The target was a GNAT-family acetyltransferase domain from a bacterium of the Terrabacteria group. The binding site centred on one of its helices and the strands and loops nearby, a surface that mixed charged, polar and hydrophobic side chains.

Target sequence: MYSIRLATLQDVATIAHQRRQMFTEMGALERAGIPERVILAWLSTQMEQGAYLGWLAQTGSTVVGGAGLLLYDWLPAPDLSTRRGYICNVYVEPEHRRQGLARRLVQGGLEACQERGISIVSLHASEAGRPVYEGLGFQPSPEMQWRAR

The binder was a nanobody of 126 residues, which began as: QVQLVESGGGLVQAGGSLRLSCAASGRTSSIFAVGWFRQAPGKEREIVGAIYWVTEYTYYADSVRGRVTISRDYAQNTVYLQMNSLKPEDTAVYYCAALTTVNGRPISEEDAYDYWGQGTQVTVSS

Predicted starting complex, target first:
Amino acid sequence: MYSIRLATLQDVATIAHQRRQMFTEMGALERAGIPERVILAWLSTQMEQGAYLGWLAQTGSTVVGGAGLLLYDWLPAPDLSTRRGYICNVYVEPEHRRQGLARRLVQGGLEACQERGISIVSLHASEAGRPVYEGLGFQPSPEMQWRAR
Amino acid sequence: QVQLVESGGGLVQAGGSLRLSCAASGRTSSIFAVGWFRQAPGKEREIVGAIYWVTEYTYYADSVRGRVTISRDYAQNTVYLQMNSLKPEDTAVYYCAALTTVNGRPISEEDAYDYWGQGTQVTVSS
């Protein structure tokens, strides 16, 4: 039996671990190699400021997955909302996959956005995650990315 | 494709308590939120409160604030409405509703919900 709970500052190391594992599995080795102290400091600051919300999946007292939501300012949308959400750090430990946890974790982020009147939520979809996100109603966007390097 | 069945209604004296249940079946994995609504004789249906399925954030109408608690049992696909300190003006048919397709409307609005139960009667006698 799994439960979902809100992350606190005590969970920052767990979130950092999940982020490293996620990027390692995706082959994003430069992102997986970012020094842990940098990630910890950033997460702590964003969570204290209310700009990062996290959810964790547990079985008993053991954390087995998580997801994050970044909240940020944007140009007013037609519904006059001025904030958007970005889902990130979606990870479930391998032995706990195929139990619907990623869907539940991401839905937690969407619920938080709905409660706050945030109507636009984005993410970067891995190939493995795409069916989960499409099942939640995410759709491809024409957004393009330019990289200096 | 979600079905909702309310239960637990009945007659109770003013000052008493009652717990309603809303059992969901069908495509329950699509549930985003559940709302409780009520309709008193001769009045329009109004929200009592709502709960988000994963986060359990709740909303309560001012008319019942402090007297009701909404909770859910994720494993049993059931939402509860605990009502305390009941008043004769709480007499109504109580409905649960599910939001499964997000449409941008606030969780407090009837039009946010796409599936409805048939209702259960609550009668509060003085």

Every structure and binding effect here was predicted by computer, and none was measured in a laboratory. Numbering runs sequentially along each chain and follows no antibody scheme. All replacements were made in the nanobody, and each candidate was compared with the baseline, the best design up to that point.

## Candidate 1

We begin in the nanobody's CDR2 loop, with valine 54 to isoleucine and glutamate 56 to aspartate. Val54 lay against the target's Ile4, Arg104, Gln107, Gly108 and Glu111, while Glu56 only grazed Glu111.

The result was a large predicted loss. Ile54 kept valine's contacts, Asp56 made no lasting ones, and the nanobody's framework Tyr74 lost a hydrogen bond to target Arg104. These small differences hardly explained so big a drop.

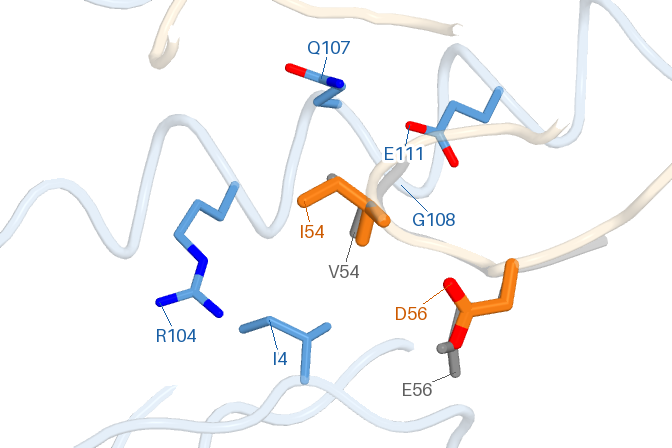
Valine 54 to isoleucine and glutamate 56 to aspartate near target Ile4, Gln107 and Glu111, with old side chains gray, new ones orange and target residues blue. These views use one predicted model apiece and draw its polar contacts as dashes; the description keeps to bonds found in a majority of the models.

## Candidate 2

Next came phenylalanine 32 to threonine in CDR1, with valine 54 to tyrosine and threonine 55 to histidine. Phe32 rested on the target's Gln107, Leu110, Glu111 and Gln114. Thr55, beside Val54, touched target Trp55 and Gly108 and hydrogen-bonded to Glu111.

This was predicted to be severely damaging, and no reliable binding pose emerged. Rings at 54 and 55 may have crowded the helix near Gly108, where the lack of a side chain allowed a close approach.

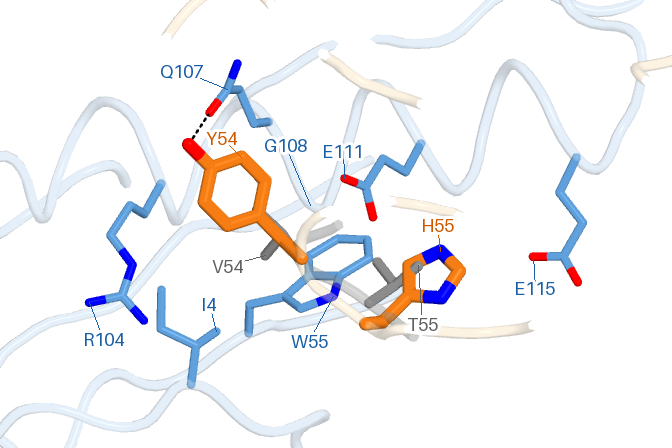
Valine 54 to tyrosine and threonine 55 to histidine around target Trp55, Gly108 and Glu111.

## Candidate 3

The replacements were tyrosine 52 to glutamine, threonine 55 to asparagine and tyrosine 57 to tryptophan, all in CDR2. Tyr52 covered the target's Glu111, Gln114 and Glu115, Thr55 bonded to Glu111, and Tyr57 leaned on Glu115.

A large predicted loss followed, with no dependable placement on the target. Amides can hydrogen-bond, but perhaps could not reproduce the fit of the ring and threonine.

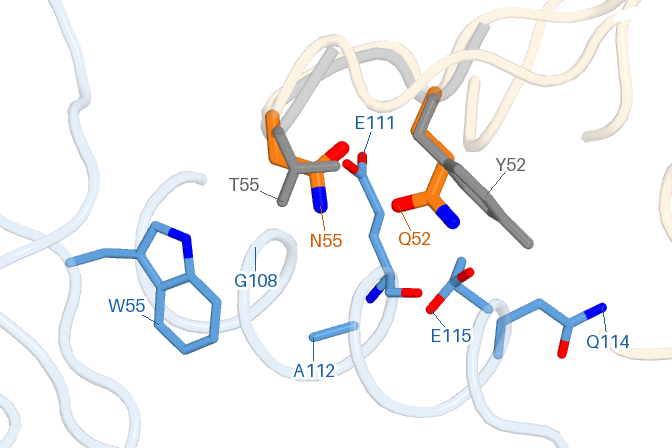
Threonine 55 to asparagine and tyrosine 52 to glutamine, overlaid on the baseline pose near target Glu111, Gln114 and Glu115.

## Candidate 4

This candidate combined phenylalanine 32 to histidine, tyrosine 52 to aspartate and valine 54 to tyrosine. All the original side chains lay on the target helix, around Glu111.

The combination was predicted to be heavily damaging, leaving the pose uncertain. Aspartate would have brought negative charge toward target Glu111 and Glu115, though either other replacement could also have been responsible.

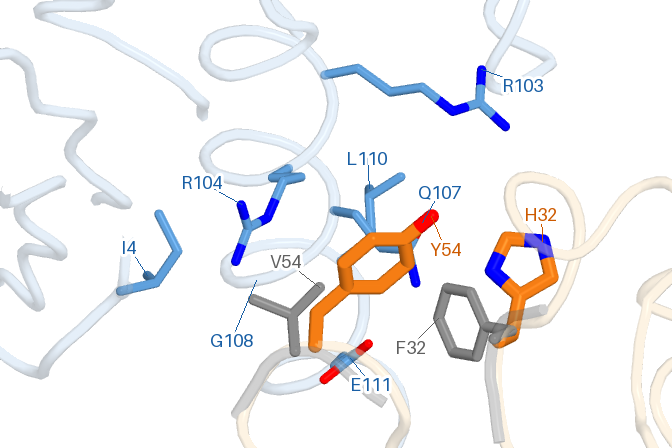
Valine 54 to tyrosine and phenylalanine 32 to histidine, overlaid on the baseline pose near target Gln107, Leu110 and Glu111.

## Candidate 5

Here each CDR changed: serine 29 to tryptophan, tyrosine 52 to asparagine and valine 102 to asparagine. Ser29 had a backbone hydrogen bond with target Arg103, Tyr52 spanned Glu111 to Glu115, and Val102 brushed Gln114.

The predicted loss was large, and the complex could not be modelled with confidence. Removing the ring at 52 was one plausible cause, and added bulk at 29 another.

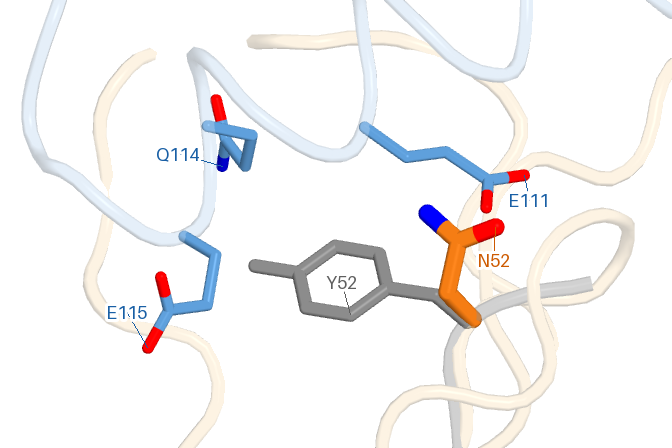
Tyrosine 52 to asparagine, overlaid on the baseline pose beside target Glu111, Gln114 and Glu115.

## Candidate 6

The next pair was tryptophan 53 to methionine and glycine 104 to alanine. Trp53 made a backbone hydrogen bond with target Glu111, while Gly104, in CDR3, had no persistent contact.

The pair gave a predicted loss. Met53 kept the bond and Ala104 stayed clear of the target, so the contacts offered no explanation. Either replacement might have altered the shape of its loop.

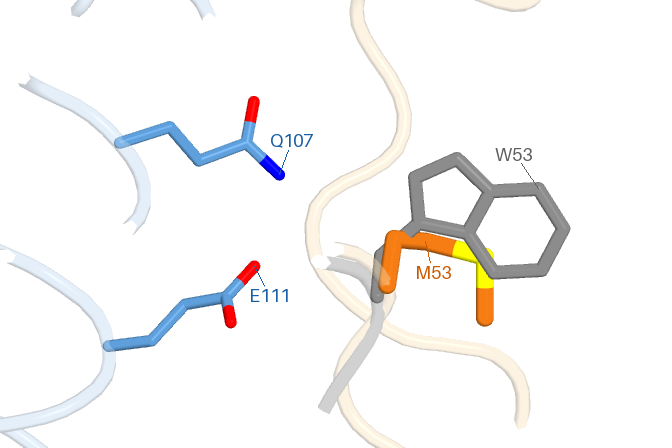
Tryptophan 53 to methionine near target Gln107 and Glu111.

## Candidate 7

Phenylalanine 32 to leucine was paired with tyrosine 52 to histidine. The original rings both touched target Glu111 and Gln114, with Phe32 also reaching Gln107 and Leu110, and Tyr52 reaching Glu115.

This was predicted to be strongly damaging, and no convincing pose was found. Histidine, though aromatic, may have been too short to stand in for tyrosine, but this candidate alone could not separate the replacements.

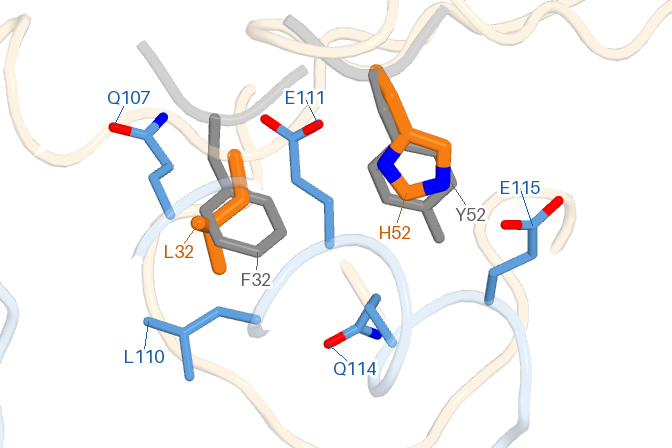
Phenylalanine 32 to leucine and tyrosine 52 to histidine beside target Leu110, Glu111, Gln114 and Glu115.

## Candidate 8

Now came isoleucine 31 to leucine, phenylalanine 32 to leucine and tyrosine 57 to leucine. Ile31 had a backbone hydrogen bond with target Gln107, Phe32 stretched from Gln107 to Gln114, and Tyr57 met Glu115.

This was a predicted gain, and it became the baseline. Leu31 and Leu57 preserved the old contacts, while Leu32 touched only target Leu110 and Glu111. The pose shifted: the nanobody's Ser29 now rested on Arg103 and made a backbone bond with Gln107, and its Leu99 reached Gln114.

Smaller hydrophobic side chains may have let the loops settle better, although no single replacement could take the credit. Since Leu32 was accommodated here, His52 became the likelier source of the previous candidate's loss.

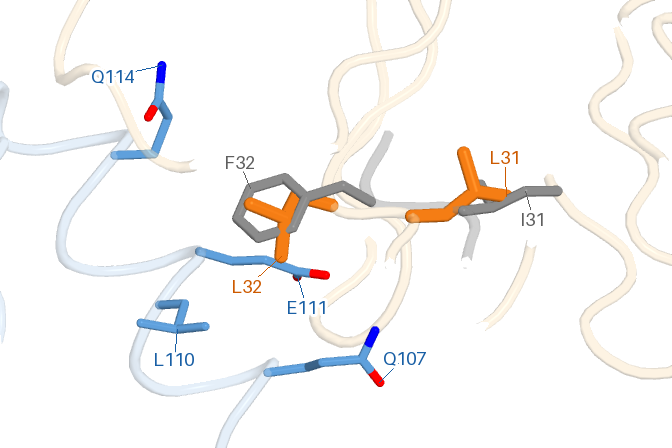
Phenylalanine 32 to leucine and isoleucine 31 to leucine beside target Gln107, Leu110 and Glu111.

## Candidate 9

On that leucine-bearing baseline, the replacements were serine 30 to arginine in CDR1 and lysine for arginine at 105 in CDR3. Ser30 scarcely reached target Gln107, and Arg105 had a backbone hydrogen bond with Gln114.

The pair was predicted to be advantageous, and both were carried into a new baseline. Lys105 kept the backbone bond. Arg30 extended to a second target helix, lying against Gly135 and Leu136 and hydrogen-bonding to the Gly135 backbone. Arginine's length and hydrogen-bond donors suit such a distant carbonyl, making it the likelier contributor, though it was not tested alone.

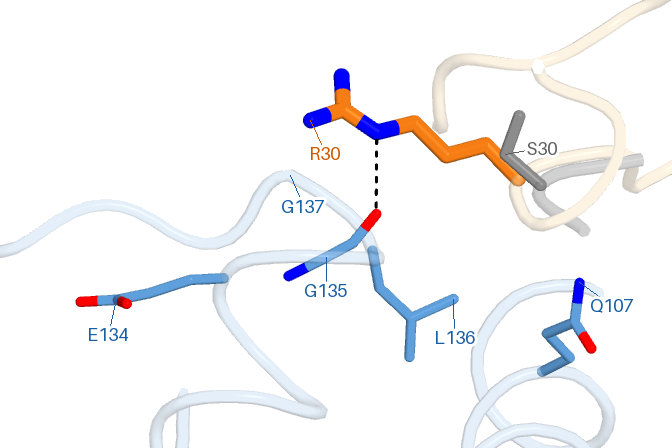
Serine 30 to arginine near target Gln107, Gly135 and Leu136.

## Candidate 10

This candidate carried arginine 30 to leucine, leucine 31 to lysine and tryptophan 53 to asparagine. Arg30 held target Gly135 and Leu136, while Leu31 and Trp53 made backbone bonds with Gln107 and Glu111, respectively.

A large predicted loss resulted. The bonds at 31 and 53 survived, but Leu30 only skimmed Gln107. The nanobody's Ser29 also lost its bond with Gln107, and its Tyr74 came off Arg104. Leucine, shorter and without a side-chain donor, probably could not hold the second helix.

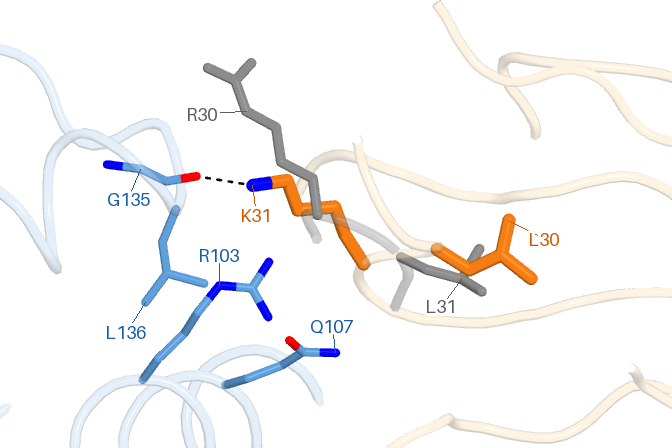
Arginine 30 to leucine and leucine 31 to lysine near target Gln107, Gly135 and Leu136, with the old binder overlaid on the new pose.

## Candidate 11

Arginine 30 to glutamine came with tyrosine 52 to leucine and threonine 101 to arginine. Arg30 bonded to target Gly135, and Thr101 grazed Gln114. In this baseline, Tyr52 added hydrogen bonds with the side chain and backbone of Glu115 to its packing.

The set was predicted to be very damaging, and yielded no trustworthy pose. Glutamine has less reach than arginine and leucine has no hydroxyl, so both anchors may have weakened together.

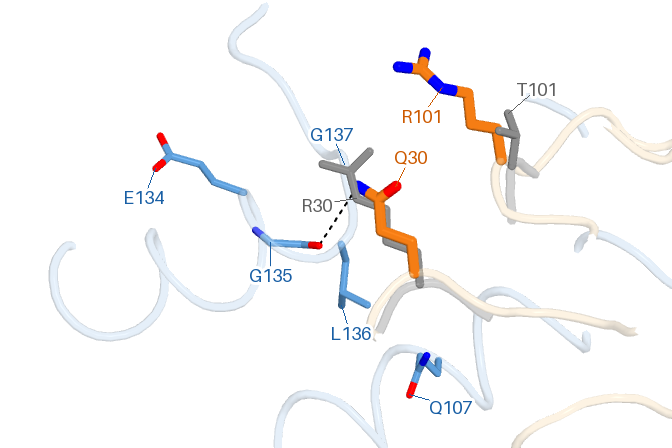
Arginine 30 to glutamine and threonine 101 to arginine, shown with target Gln107, Gly135 and Leu136.

## Candidate 12

The replacements here were threonine 55 to isoleucine and leucine 99 to isoleucine. Thr55 sat on target Gly108 and bonded to Glu111 through both backbone and side chain, while Leu99 rested on Gln114.

The outcome was a predicted loss. Ile55 added contact with target Trp55 and kept the backbone bond, but lacked the hydroxyl for the other. Ile99 hardly met Gln114, and the nanobody's Tyr52 lost a bond with Glu115. The extra hydrophobic contact apparently did not repay these costs.

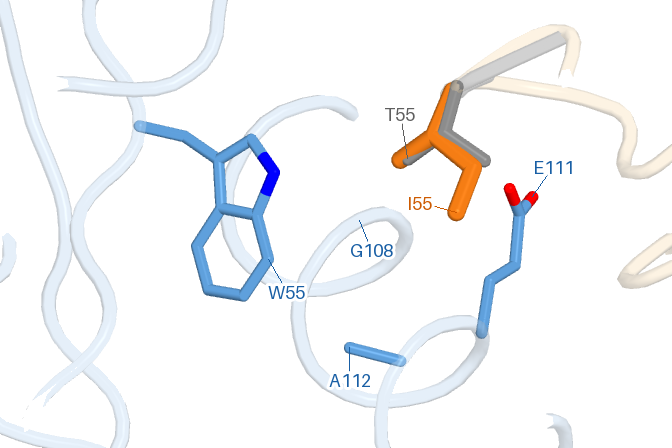
Threonine 55 to isoleucine among target Trp55, Gly108 and Glu111.

## Candidate 13

Within CDR3, the changes were valine 102 to alanine, asparagine 103 to serine and lysine 105 to glutamate. Val102 by now lay against target Leu110 and Ser119, Asn103 bonded to Gln114 through backbone and side chain, and Lys105 made a backbone bond with it.

The predicted loss was large. Glu105 kept its bond, but Ala102 and Ser103 merely brushed Gln114. The nanobody's Leu32 left Leu110 and Glu111, and its Ser29 lost the Gln107 bond. Shortening CDR3's side chains may have loosened the whole interface.

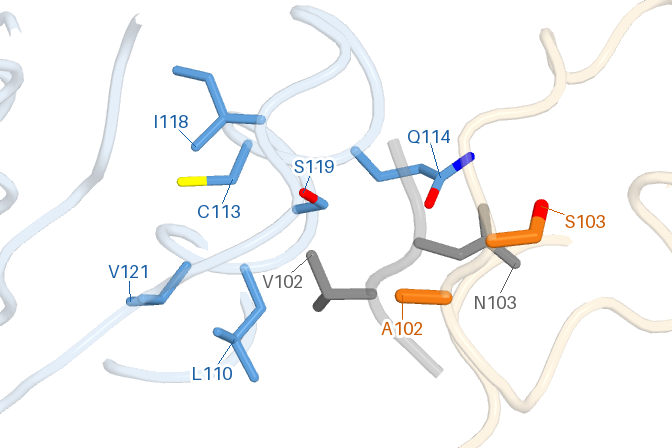
Valine 102 to alanine and asparagine 103 to serine near target Leu110, Gln114 and Ser119.

## Candidate 14

Tyrosine 52 to tryptophan was joined by leucine 99 to tyrosine and alanine 112 to glycine. Tyr52 lay along the target helix and bonded to Glu115, Leu99 leaned on Gln114, and Ala112 just reached Gln114.

These were predicted to be highly damaging. Trp52 retained the packing and the bond to Glu115's side chain, but lost the one to its backbone. Tyr99 traded packing for a hydrogen bond with Gln114, and Gly112 made no lasting contact. In CDR1, Arg30 lost its Gly135 bond and Leu136 contact, and Ser29 its Gln107 bond, suggesting that the larger rings had displaced the nanobody.

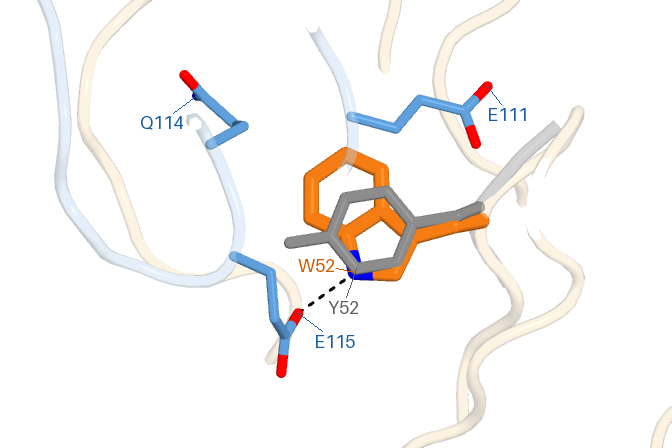
Tyrosine 52 to tryptophan beside target Glu111, Gln114 and Glu115.

## Candidate 15

Leucine 32 to glycine was combined with threonine 101 to serine. Leu32 nestled against target Leu110 and Glu111, whereas Thr101 touched Gln114 only lightly.

This brought a large predicted loss. Ser101 behaved much like threonine, but Gly32 only grazed Gln107 and Glu111, and the nanobody's Ser29 lost its bond with Gln107. Removing the side chain probably left a gap over Leu110 and made CDR1 more flexible.

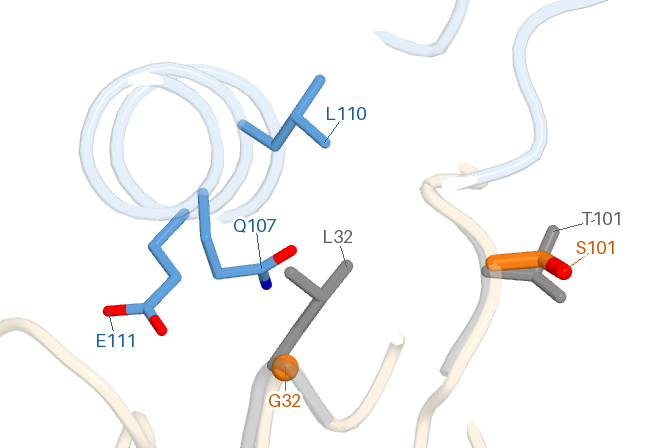
Leucine 32 to glycine and threonine 101 to serine, shown with target Gln107, Leu110 and Glu111.

## What this target wanted

The best design was candidate 9, a large predicted gain over the start, with a confidently modelled interface. It carried Arg30, Leu31, Leu32, Leu57 and Lys105.

Final sequence: QVQLVESGGGLVQAGGSLRLSCAASGRTSRLLAVGWFRQAPGKEREIVGAIYWVTELTYYADSVRGRVTISRDYAQNTVYLQMNSLKPEDTAVYYCAALTTVNGKPISEEDAYDYWGQGTQVTVSS

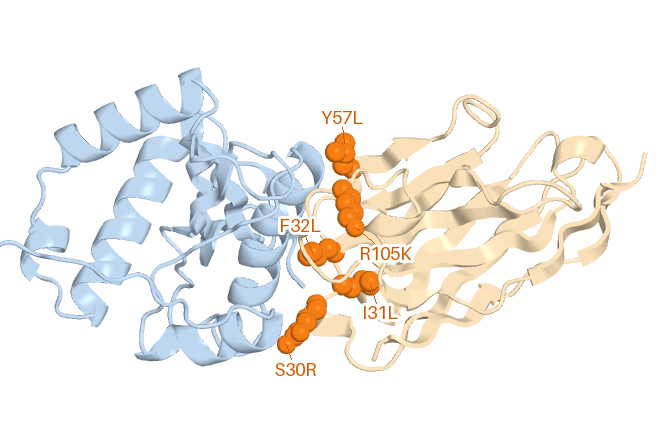
The whole final complex, with the target pale blue, the nanobody pale orange and side chains that differ from the start as orange spheres.

The predictions favored a nanobody that gripped the target helix with all three CDRs. In CDR1, they favored a long hydrogen-bond donor at 30, arginine reaching target Gly135, and a medium hydrophobic side chain at 32 covering Leu110. In CDR2, they favored tyrosine at 52 for packing and bonding to target Glu115, compact valine at 54 over Gly108, and threonine's hydroxyl at 55 for Glu111, with leucine sufficient at 57. In CDR3, they favored Leu99 against target Gln114, Val102 against Leu110, and the amide of Asn103 bonded to Gln114.

The predictions argued against replacing the nanobody's Tyr52, enlarging 54 or 55, shortening Arg30, or trimming Leu32, Val102 and Asn103. Because replacements always came in groups, each of these preferences remained an inference.